The target is a metallo-beta-lactamase domain protein from Amygdalobacter. Its binding site is built mostly from loops, with a few helical residues alongside, and mixes charged side chains, hydrophobic patches and glycine-rich stretches where the backbone is easy to reach. The binder is a 113-residue nanobody. Every structure and binding effect here is a computational prediction, with no experimental measurement behind it.

Target sequence: MYQLCKLAVSTPLLQVYEQKGKDSSCNSYLIDLSDAAYVIDPAWAPTIWENLADKVRLLFATHGHYDHIKECDNWRSAFPSVKLCVEKDEAEHMQHADTNVSWLFGDEVNFNAPDRLLSPNEVIQLAPEVELKLLHTPGHTPGSACYLLSTKTEGALCLFTGDTLFAGSIGRVDFPGGNAAMMKSTMDYMCSLAAEEHLPQNLPVFPGHGVSTTLELECENNLFLTGILHI

Starting nanobody: QVQLVESGGGLVQPGRSLRLSCAASGYFFFEFLMAWYRQAPGKQRELVASIAWNGITYYADSVKGRFTISRDNGKNTVYLQMNSLKPEDTAVYYCNVNGTDYWGQGTQVTVSS

Backbone model:
Amino acid sequence: MYQLCKLAVSTPLLQVYEQKGKDSSCNSYLIDLSDAAYVIDPAWAPTIWENLADKVRLLFATHGHYDHIKECDNWRSAFPSVKLCVEKDEAEHMQHADTNVSWLFGDEVNFNAPDRLLSPNEVIQLAPEVELKLLHTPGHTPGSACYLLSTKTEGALCLFTGDTLFAGSIGRVDFPGGNAAMMKSTMDYMCSLAAEEHLPQNLPVFPGHGVSTTLELECENNLFLTGILHI
Amino acid sequence: QVQLVESGGGLVQPGRSLRLSCAASGYFFFEFLMAWYRQAPGKQRELVASIAWNGITYYADSVKGRFTISRDNGKNTVYLQMNSLKPEDTAVYYCNVNGTDYWGQGTQVTVSS
């Protein structure tokens, strides 16, 4: 039995659930807006979300590595109206086993093309008062993205960082399409993010692997963000 | 099931050496820092050393120059070579996948005459 965890990020408008990573699947997140739902990183079959799966409209990938998207085609087969969104630079990357690194997990999968390509800073309206904003954060992969969840009344609620930022670490840059210089720029951007996006310092961060953290904690203590460790 | 298993602790005299090992299994940790922490009785757990996937290392000031962290690609194992041990190094040493709540059960290191 898989265990869903309701995250402390909730408002009258939405709930966020986490499926913690296991084996070859990352942490996945579901944003539940009572009449619709949205998945961040479709690494788990629809059945993991129980009855919430029936109202999922969009899947958002933080990037196109196997452990983040491995169920994306199964989702779209089971629910033909469900669409997959990725940052535009990730579309080719996900469709080839060598660049999506499925070989590291003992598989060789070429995923079907995404349905919607997102641009940097694109805002997706999940509901009239709920937004998801794509932040382009290349380095781990060319089209790596973080997703910023906001409401009109609460402002920024949390950041889904995929494999860009972890509690105490960052994503590696030596897989196909990885780029150390871009990751360095991304890390500088992540530390300026509060000012640039007017974010609370204690903004929750929900990564693709490991435990949740906050943007403030990482900018103060993460050895890569402080510059103590070099990429 | 995720498991971290430490080994190599023991009782040694000051100035001697020990080598700790940590074997990790049950998940793909190739994207994480691996770290050693220690906790002496009545003190907070403290970071001793960490090592990134690419071999880049960090050391606490108290152990720099004496301790060496390393990792074995392919064995999913992290090591801590502890040279010139001092009584102040006496603690339970824990392996951690940095940024997670995955911890080993610890291995005792005791440095005394």

Residues are numbered sequentially along each chain, not by an antibody scheme. Each candidate carries one or two nanobody mutations and is compared with the parent sequence, the best design up to that point.

The first candidate is Tyr58 to Arg, in CDR2, and it is predicted to bind more loosely than the parent sequence. Tyr58 rests against the target's Leu223 and Ile228, while the arginine variant cannot be placed on the target with confidence. A charged side chain is probably a poor partner for this hydrophobic patch.

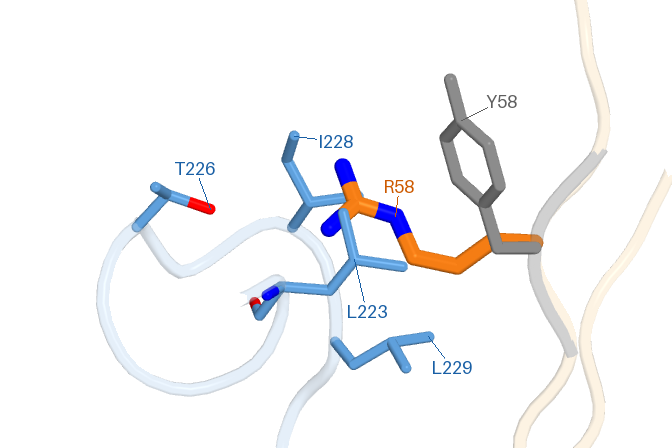
Tyr58 to Arg, laid onto the parent's pose near target Leu223 and Ile228, with the old side chain gray, the new one orange and target residues blue. In every panel, a dashed line is a polar contact in that particular model; the discussion ignores those that don't recur across predictions.

Tyr27 to Leu, in CDR1, presumably makes the nanobody an inferior binder. The tyrosine lies along the target's Gly21, Lys22 and Asp23 and hydrogen bonds to its His209. With leucine, no reliable pose emerges. Leucine is still hydrophobic, but it has neither the flat ring nor the hydroxyl, and either could matter.

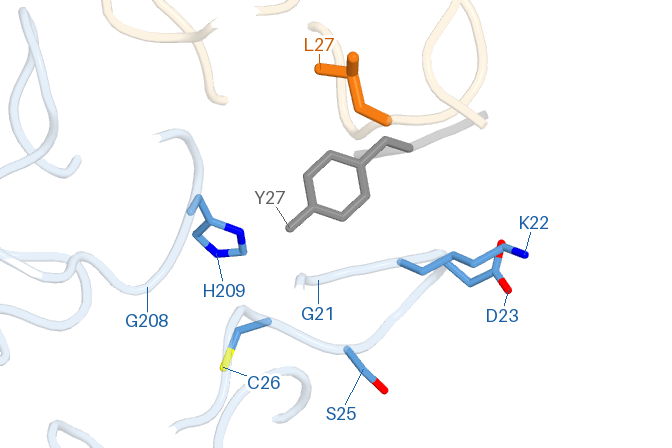
Tyr27 to Leu, with target Gly21, Lys22, Asp23 and His209.

Next comes a CDR1 pair, Phe32 to Tyr with Leu33 to Phe, and the predicted verdict is impaired binding. In the parent, Phe32 sits on the target's His209 and Gly210, and Leu33 meets its Phe224. The variant's placement is uncertain. Both mutations add bulk, so crowding is plausible, though neither can be singled out.

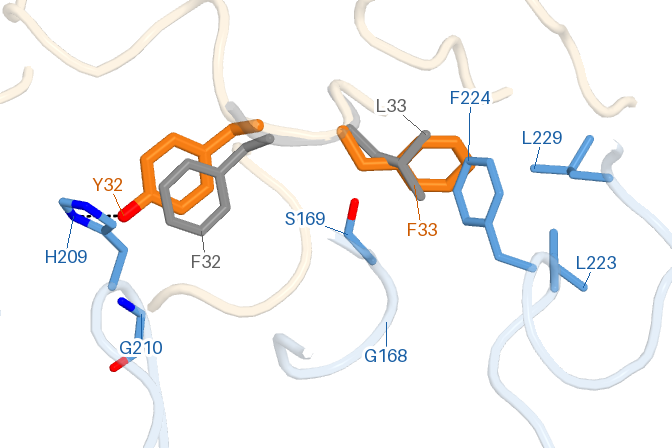
Phe32 to Tyr and Leu33 to Phe, with target His209, Gly210 and Phe224.

Set Tyr27 to Asn with Leu33 to His against the parent, and the computed advantage goes to the parent. No dependable pose is found. Asparagine can hydrogen bond but is much shorter than the tyrosine that reaches target His209, and histidine brings polarity to the contact with target Phe224. Either could be responsible.

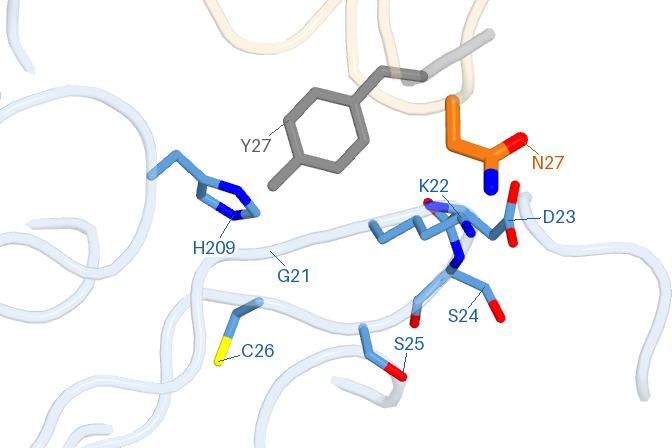
Tyr27 to Asn, laid onto the parent's pose near target Lys22, Asp23 and His209.

Trp53 to Ile, in CDR2, is expected to leave the nanobody less able to bind. Trp53 lies against the target's Arg172, and the isoleucine variant has no well-defined position. A broad aromatic ring makes a good surface for an arginine side chain, which a small branched one probably cannot match.

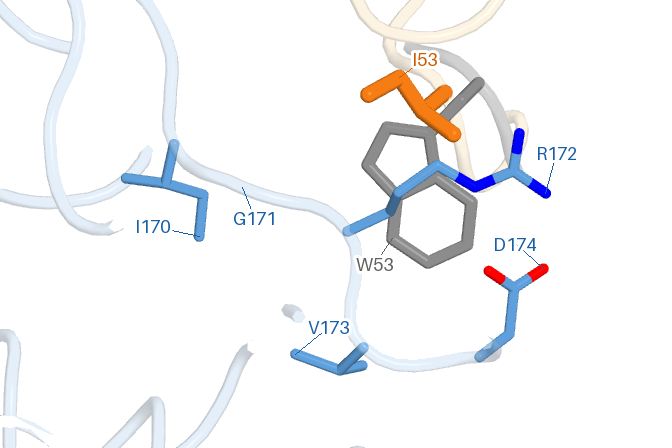
Trp53 to Ile, with target Ile170, Gly171 and Arg172.

For Leu33 to Lys, affinity is estimated to be lower than the parent's. The binding mode again becomes uncertain. Leucine gives the target's Phe224 a compact, nonpolar partner, whereas lysine brings a charge that is costly to bury. Together with the paired mutations above, this suggests that leucine's size and chemistry both suit the spot.

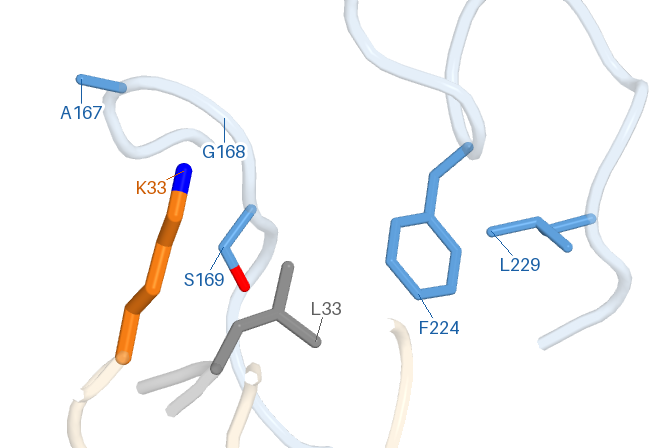
Leu33 to Lys, with target Phe224 and Leu229.

Now it is Glu31 to Thr, in CDR1, that is evaluated, and the predicted binding is about as tight as the parent's. Glu31 touches the target's Phe166 and Arg172, but its negative charge sits close to the target's Asp67 and Asp163. Threonine removes that charge and keeps only the Phe166 contact, while the nanobody's Phe30 loses touch with target Phe105. Relief from repulsion may be cancelled by lost packing.

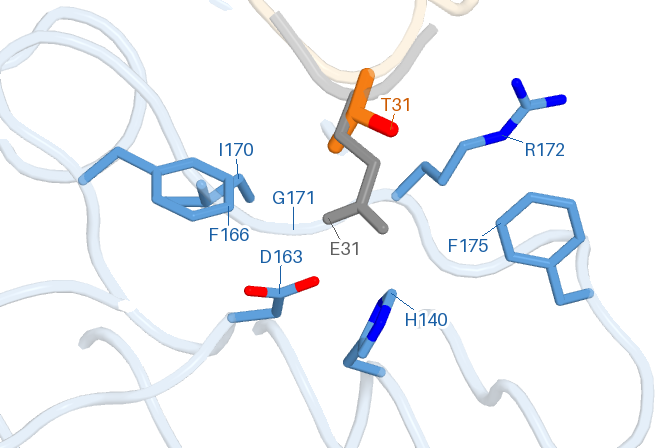
Glu31 to Thr, with target Asp163, Phe166 and Arg172.

Glu31 to Gln, together with Asp101 to Ser in CDR3, presumably makes the nanobody a superior binder. Glutamine keeps glutamate's length without its charge, and only grazes the target's Asp67, Phe105, Asp163, Arg172 and His209. Ser101 leans on target Val211, as the aspartate did. Easing repulsion is an attractive explanation, but neither mutation is tested alone, so the credit stays with the pair. Both enter the parent sequence.

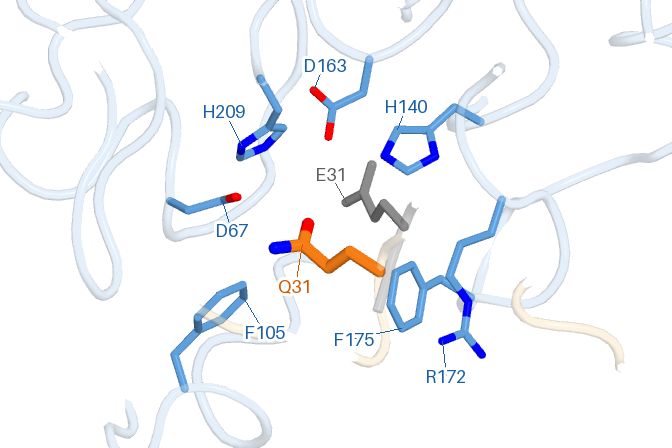
Glu31 to Gln, with target Asp67, Asp163, Arg172 and His209.

On this new parent, the predicted verdict for Tyr27 to Ser is weaker binding. The tyrosine here packs against the target's Lys22, Asp23 and His209 and still hydrogen bonds to the histidine. The serine variant yields no trustworthy pose. A hydroxyl alone seems insufficient without the ring that carries it outward and supplies the packing.

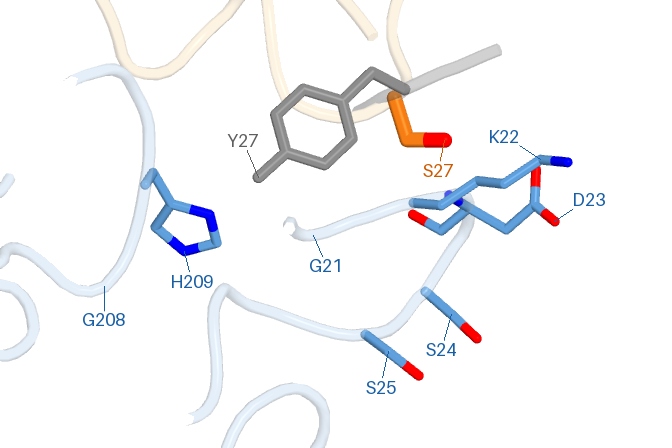
Tyr27 to Ser, with target Lys22, Asp23 and His209.

Asn54 to Asp with Ile56 to Leu, both in CDR2, gives the parent a large computed advantage. Asn54 only brushes the target's His230 and Ile231, and Ile56 its Leu229 and His230, yet the variant cannot be confidently positioned. Such light contacts do not explain so large a loss.

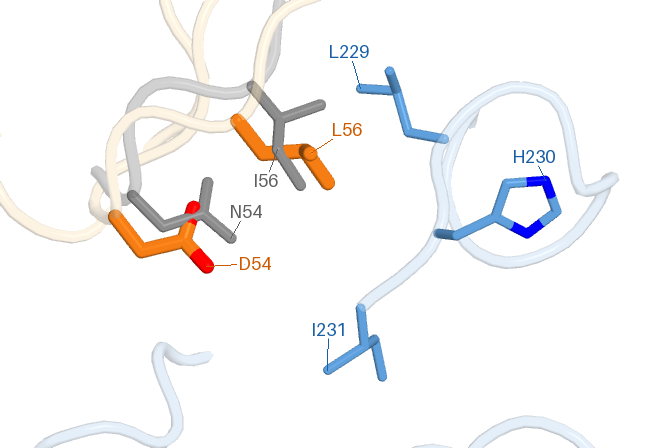
Asn54 to Asp and Ile56 to Leu, with target Leu229, His230 and Ile231.

Tyr27 to Val, combined with Asn98 to Gly in CDR3, is expected to leave the nanobody far less able to bind. The pose is unresolved. Valine lacks the ring and hydroxyl that engage the target's Lys22, Asp23 and His209. Asn98 only skims target Ala167 and Gly168, but glycine could make CDR3 more flexible. How the loss divides between them is unknown.

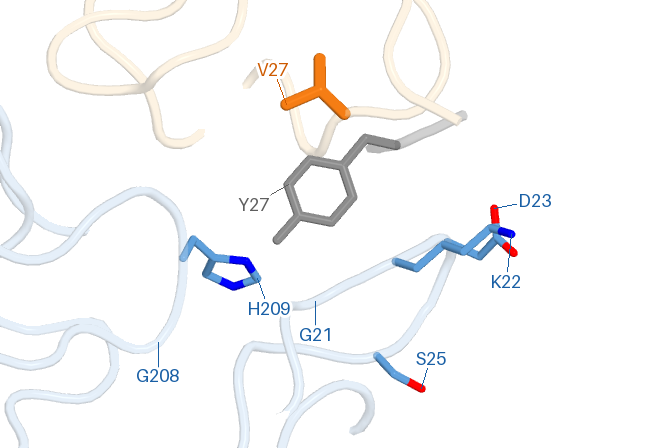
Tyr27 to Val, with target Lys22, Asp23 and His209.

The affinity of the Phe28 to Leu variant is estimated to fall below the parent's. This CDR1 ring nestles against the target's Asp23, Ser24 and Phe105, and with leucine there is no convincing pose. The site seems to ask for more than hydrophobicity, perhaps the ring's breadth or its contact with another aromatic.

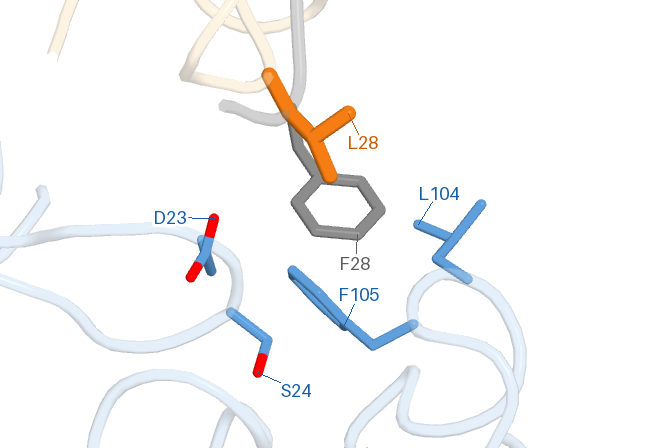
Phe28 to Leu, with target Asp23, Ser24 and Phe105.

With Gly99 to Ala, in CDR3, the resulting nanobody is predicted to bind more tightly. The glycine forms a backbone hydrogen bond with the target's Gly210, whereas alanine packs against its Gly168. New hydrogen bonds also appear nearby, from the nanobody's Gln31 to target His209, from Thr100 to the backbone of target Ala167, and from Tyr102 to the backbone of target Gly210. The added methyl may both fill a small space and steady the loop in a useful shape. Ala99 is carried forward.

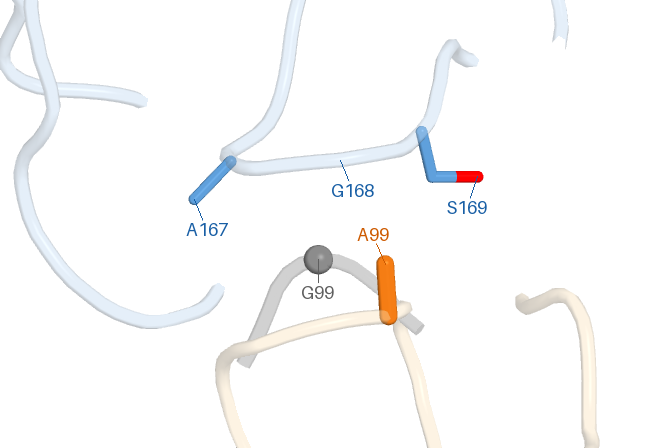
Gly99 to Ala, with the old binder laid onto the new pose beside target Ala167, Gly168 and Ser169.

In binding terms, Asn54 to Tyr presumably leaves the nanobody behind its parent. Asn54 now makes only glancing contact with the target's Asp174. Tyrosine reaches target Phe224 and Ile231 and hydrogen bonds to the backbone of His230, but the hydrogen bonds just gained by the nanobody's Gln31, Thr100 and Tyr102 disappear. A better grip at the edge may pull the binder away from more valuable contacts.

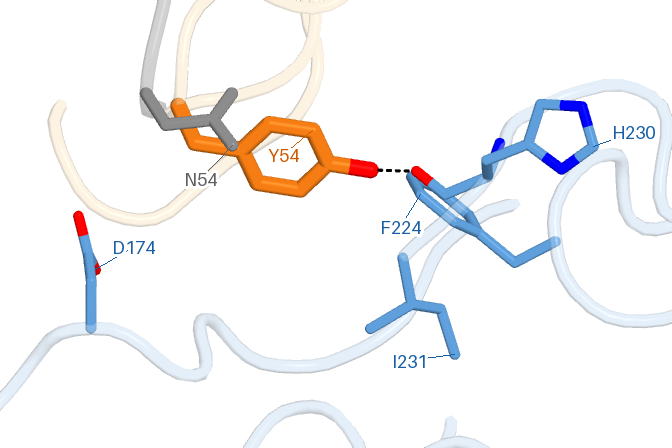
Asn54 to Tyr, with target Asp174, Phe224, His230 and Ile231.

For Phe28 to Pro with Tyr102 to Phe, the predicted verdict is severely impaired binding. Proline keeps contact with the target's Phe105 but gives up Asp23 and Ser24. In CDR3, Phe102 lacks the hydroxyl for a hydrogen bond to target Gly210 and makes no steady contact at all.

The damage spreads along CDR1, where Gly26 loses its backbone hydrogen bond with target Asp23, Tyr27 comes off that same residue, and Phe30 leaves target Phe105. The nanobody's Tyr58 gains contact with target Leu223, evidently too little to compensate. Proline may distort the loop, but the two mutations cannot be separated.

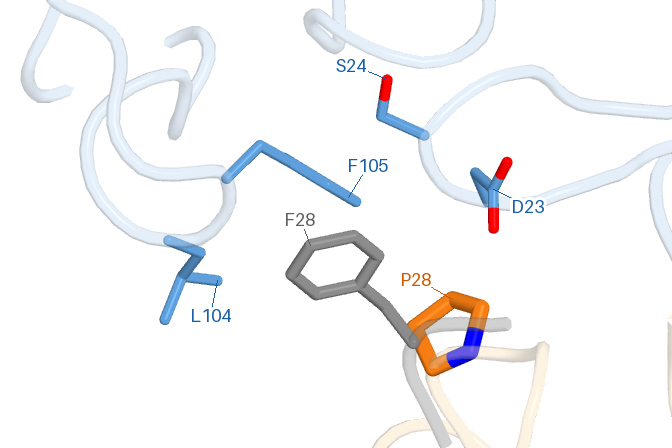
Phe28 to Pro, with target Asp23, Ser24 and Phe105.

Thr100 to Arg, in CDR3, holds a large computed advantage over the parent. Threonine hydrogen bonds to the backbone of the target's Ala167. Arginine preserves the backbone-to-backbone bond and extends much farther, packing along target Ala167 and Leu217, hydrogen bonding to Thr213 and forming a salt bridge with Glu218. Its long stem suits the nonpolar surface and its charged tip meets an opposite charge, which likely explains the gain. Arg100 joins the parent sequence.

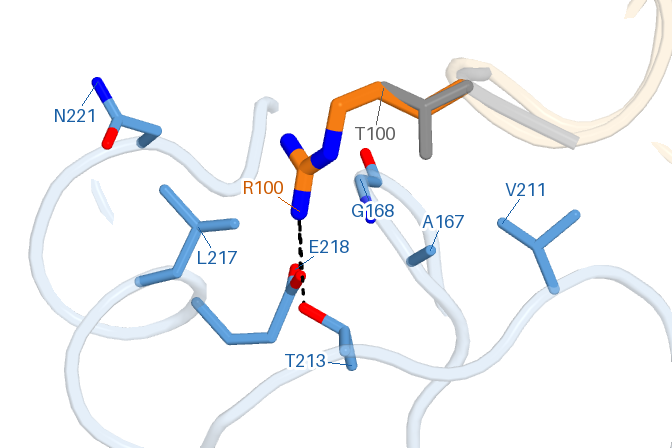
Thr100 to Arg, with target Ala167, Thr213, Leu217 and Glu218.

Gln31 to His is expected to leave the nanobody less able to bind. Glutamine hydrogen bonds to the target's His209, while histidine only packs against it and bonds to target Asp67 instead. The contacts alone do not make the loss obvious, though a rigid ring may fit this polar pocket less comfortably than a flexible amide.

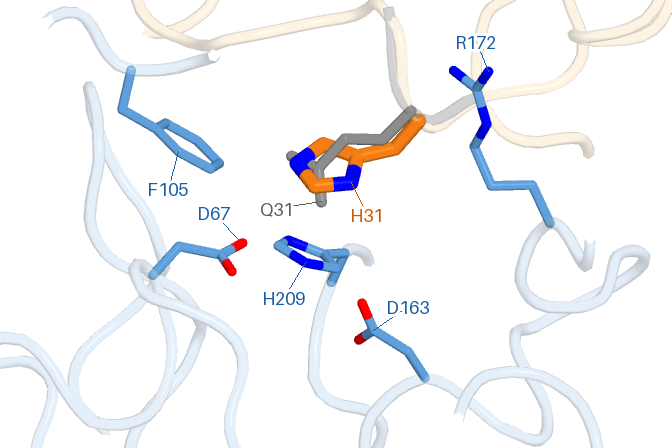
Gln31 to His, with target Asp67, Asp163 and His209.

The best design overall carries Glu31 to Gln, Gly99 to Ala, Thr100 to Arg and Asp101 to Ser. It is predicted to bind far better than the starting nanobody, with a confidently modelled interface.

Final nanobody: QVQLVESGGGLVQPGRSLRLSCAASGYFFFQFLMAWYRQAPGKQRELVASIAWNGITYYADSVKGRFTISRDNGKNTVYLQMNSLKPEDTAVYYCNVNARSYWGQGTQVTVSS

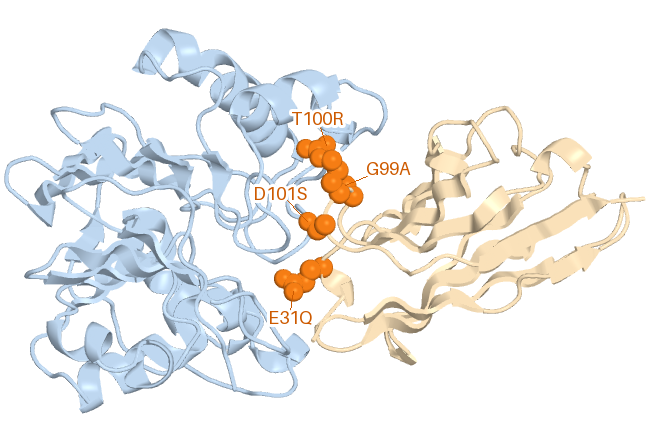
The final complex, with the target pale blue, the nanobody pale orange and the side chains that differ from the start shown as orange spheres.

Against this target, the predictions favor keeping the large aromatics of CDR1 and CDR2. The nanobody's Tyr27 spans the target's Gly21 to Asp23 loop and His209, Phe28 meets target Phe105, and Trp53 covers target Arg172. Leu33 and Tyr58 suit the hydrophobic patch around target Phe224 and Leu229. Phe30 and Phe32 add further packing, though neither is varied alone. At nanobody position 31, near the target's aspartates, the favored residue is a neutral glutamine that can hydrogen bond to target His209.

In CDR3, the predictions favor a small alanine at 99 against target Gly168 and, most strongly, an arginine at 100 reaching target Glu218. Ser101 and Tyr102 hydrogen bond to the backbone of the target's Val211 and Gly210, although their individual worth is untested. What the models disfavor is shrinking the aromatics at 27, 28 or 53, putting positive charge at 33 or 58, and adding bulk at 54 at the expense of the central hydrogen bonds.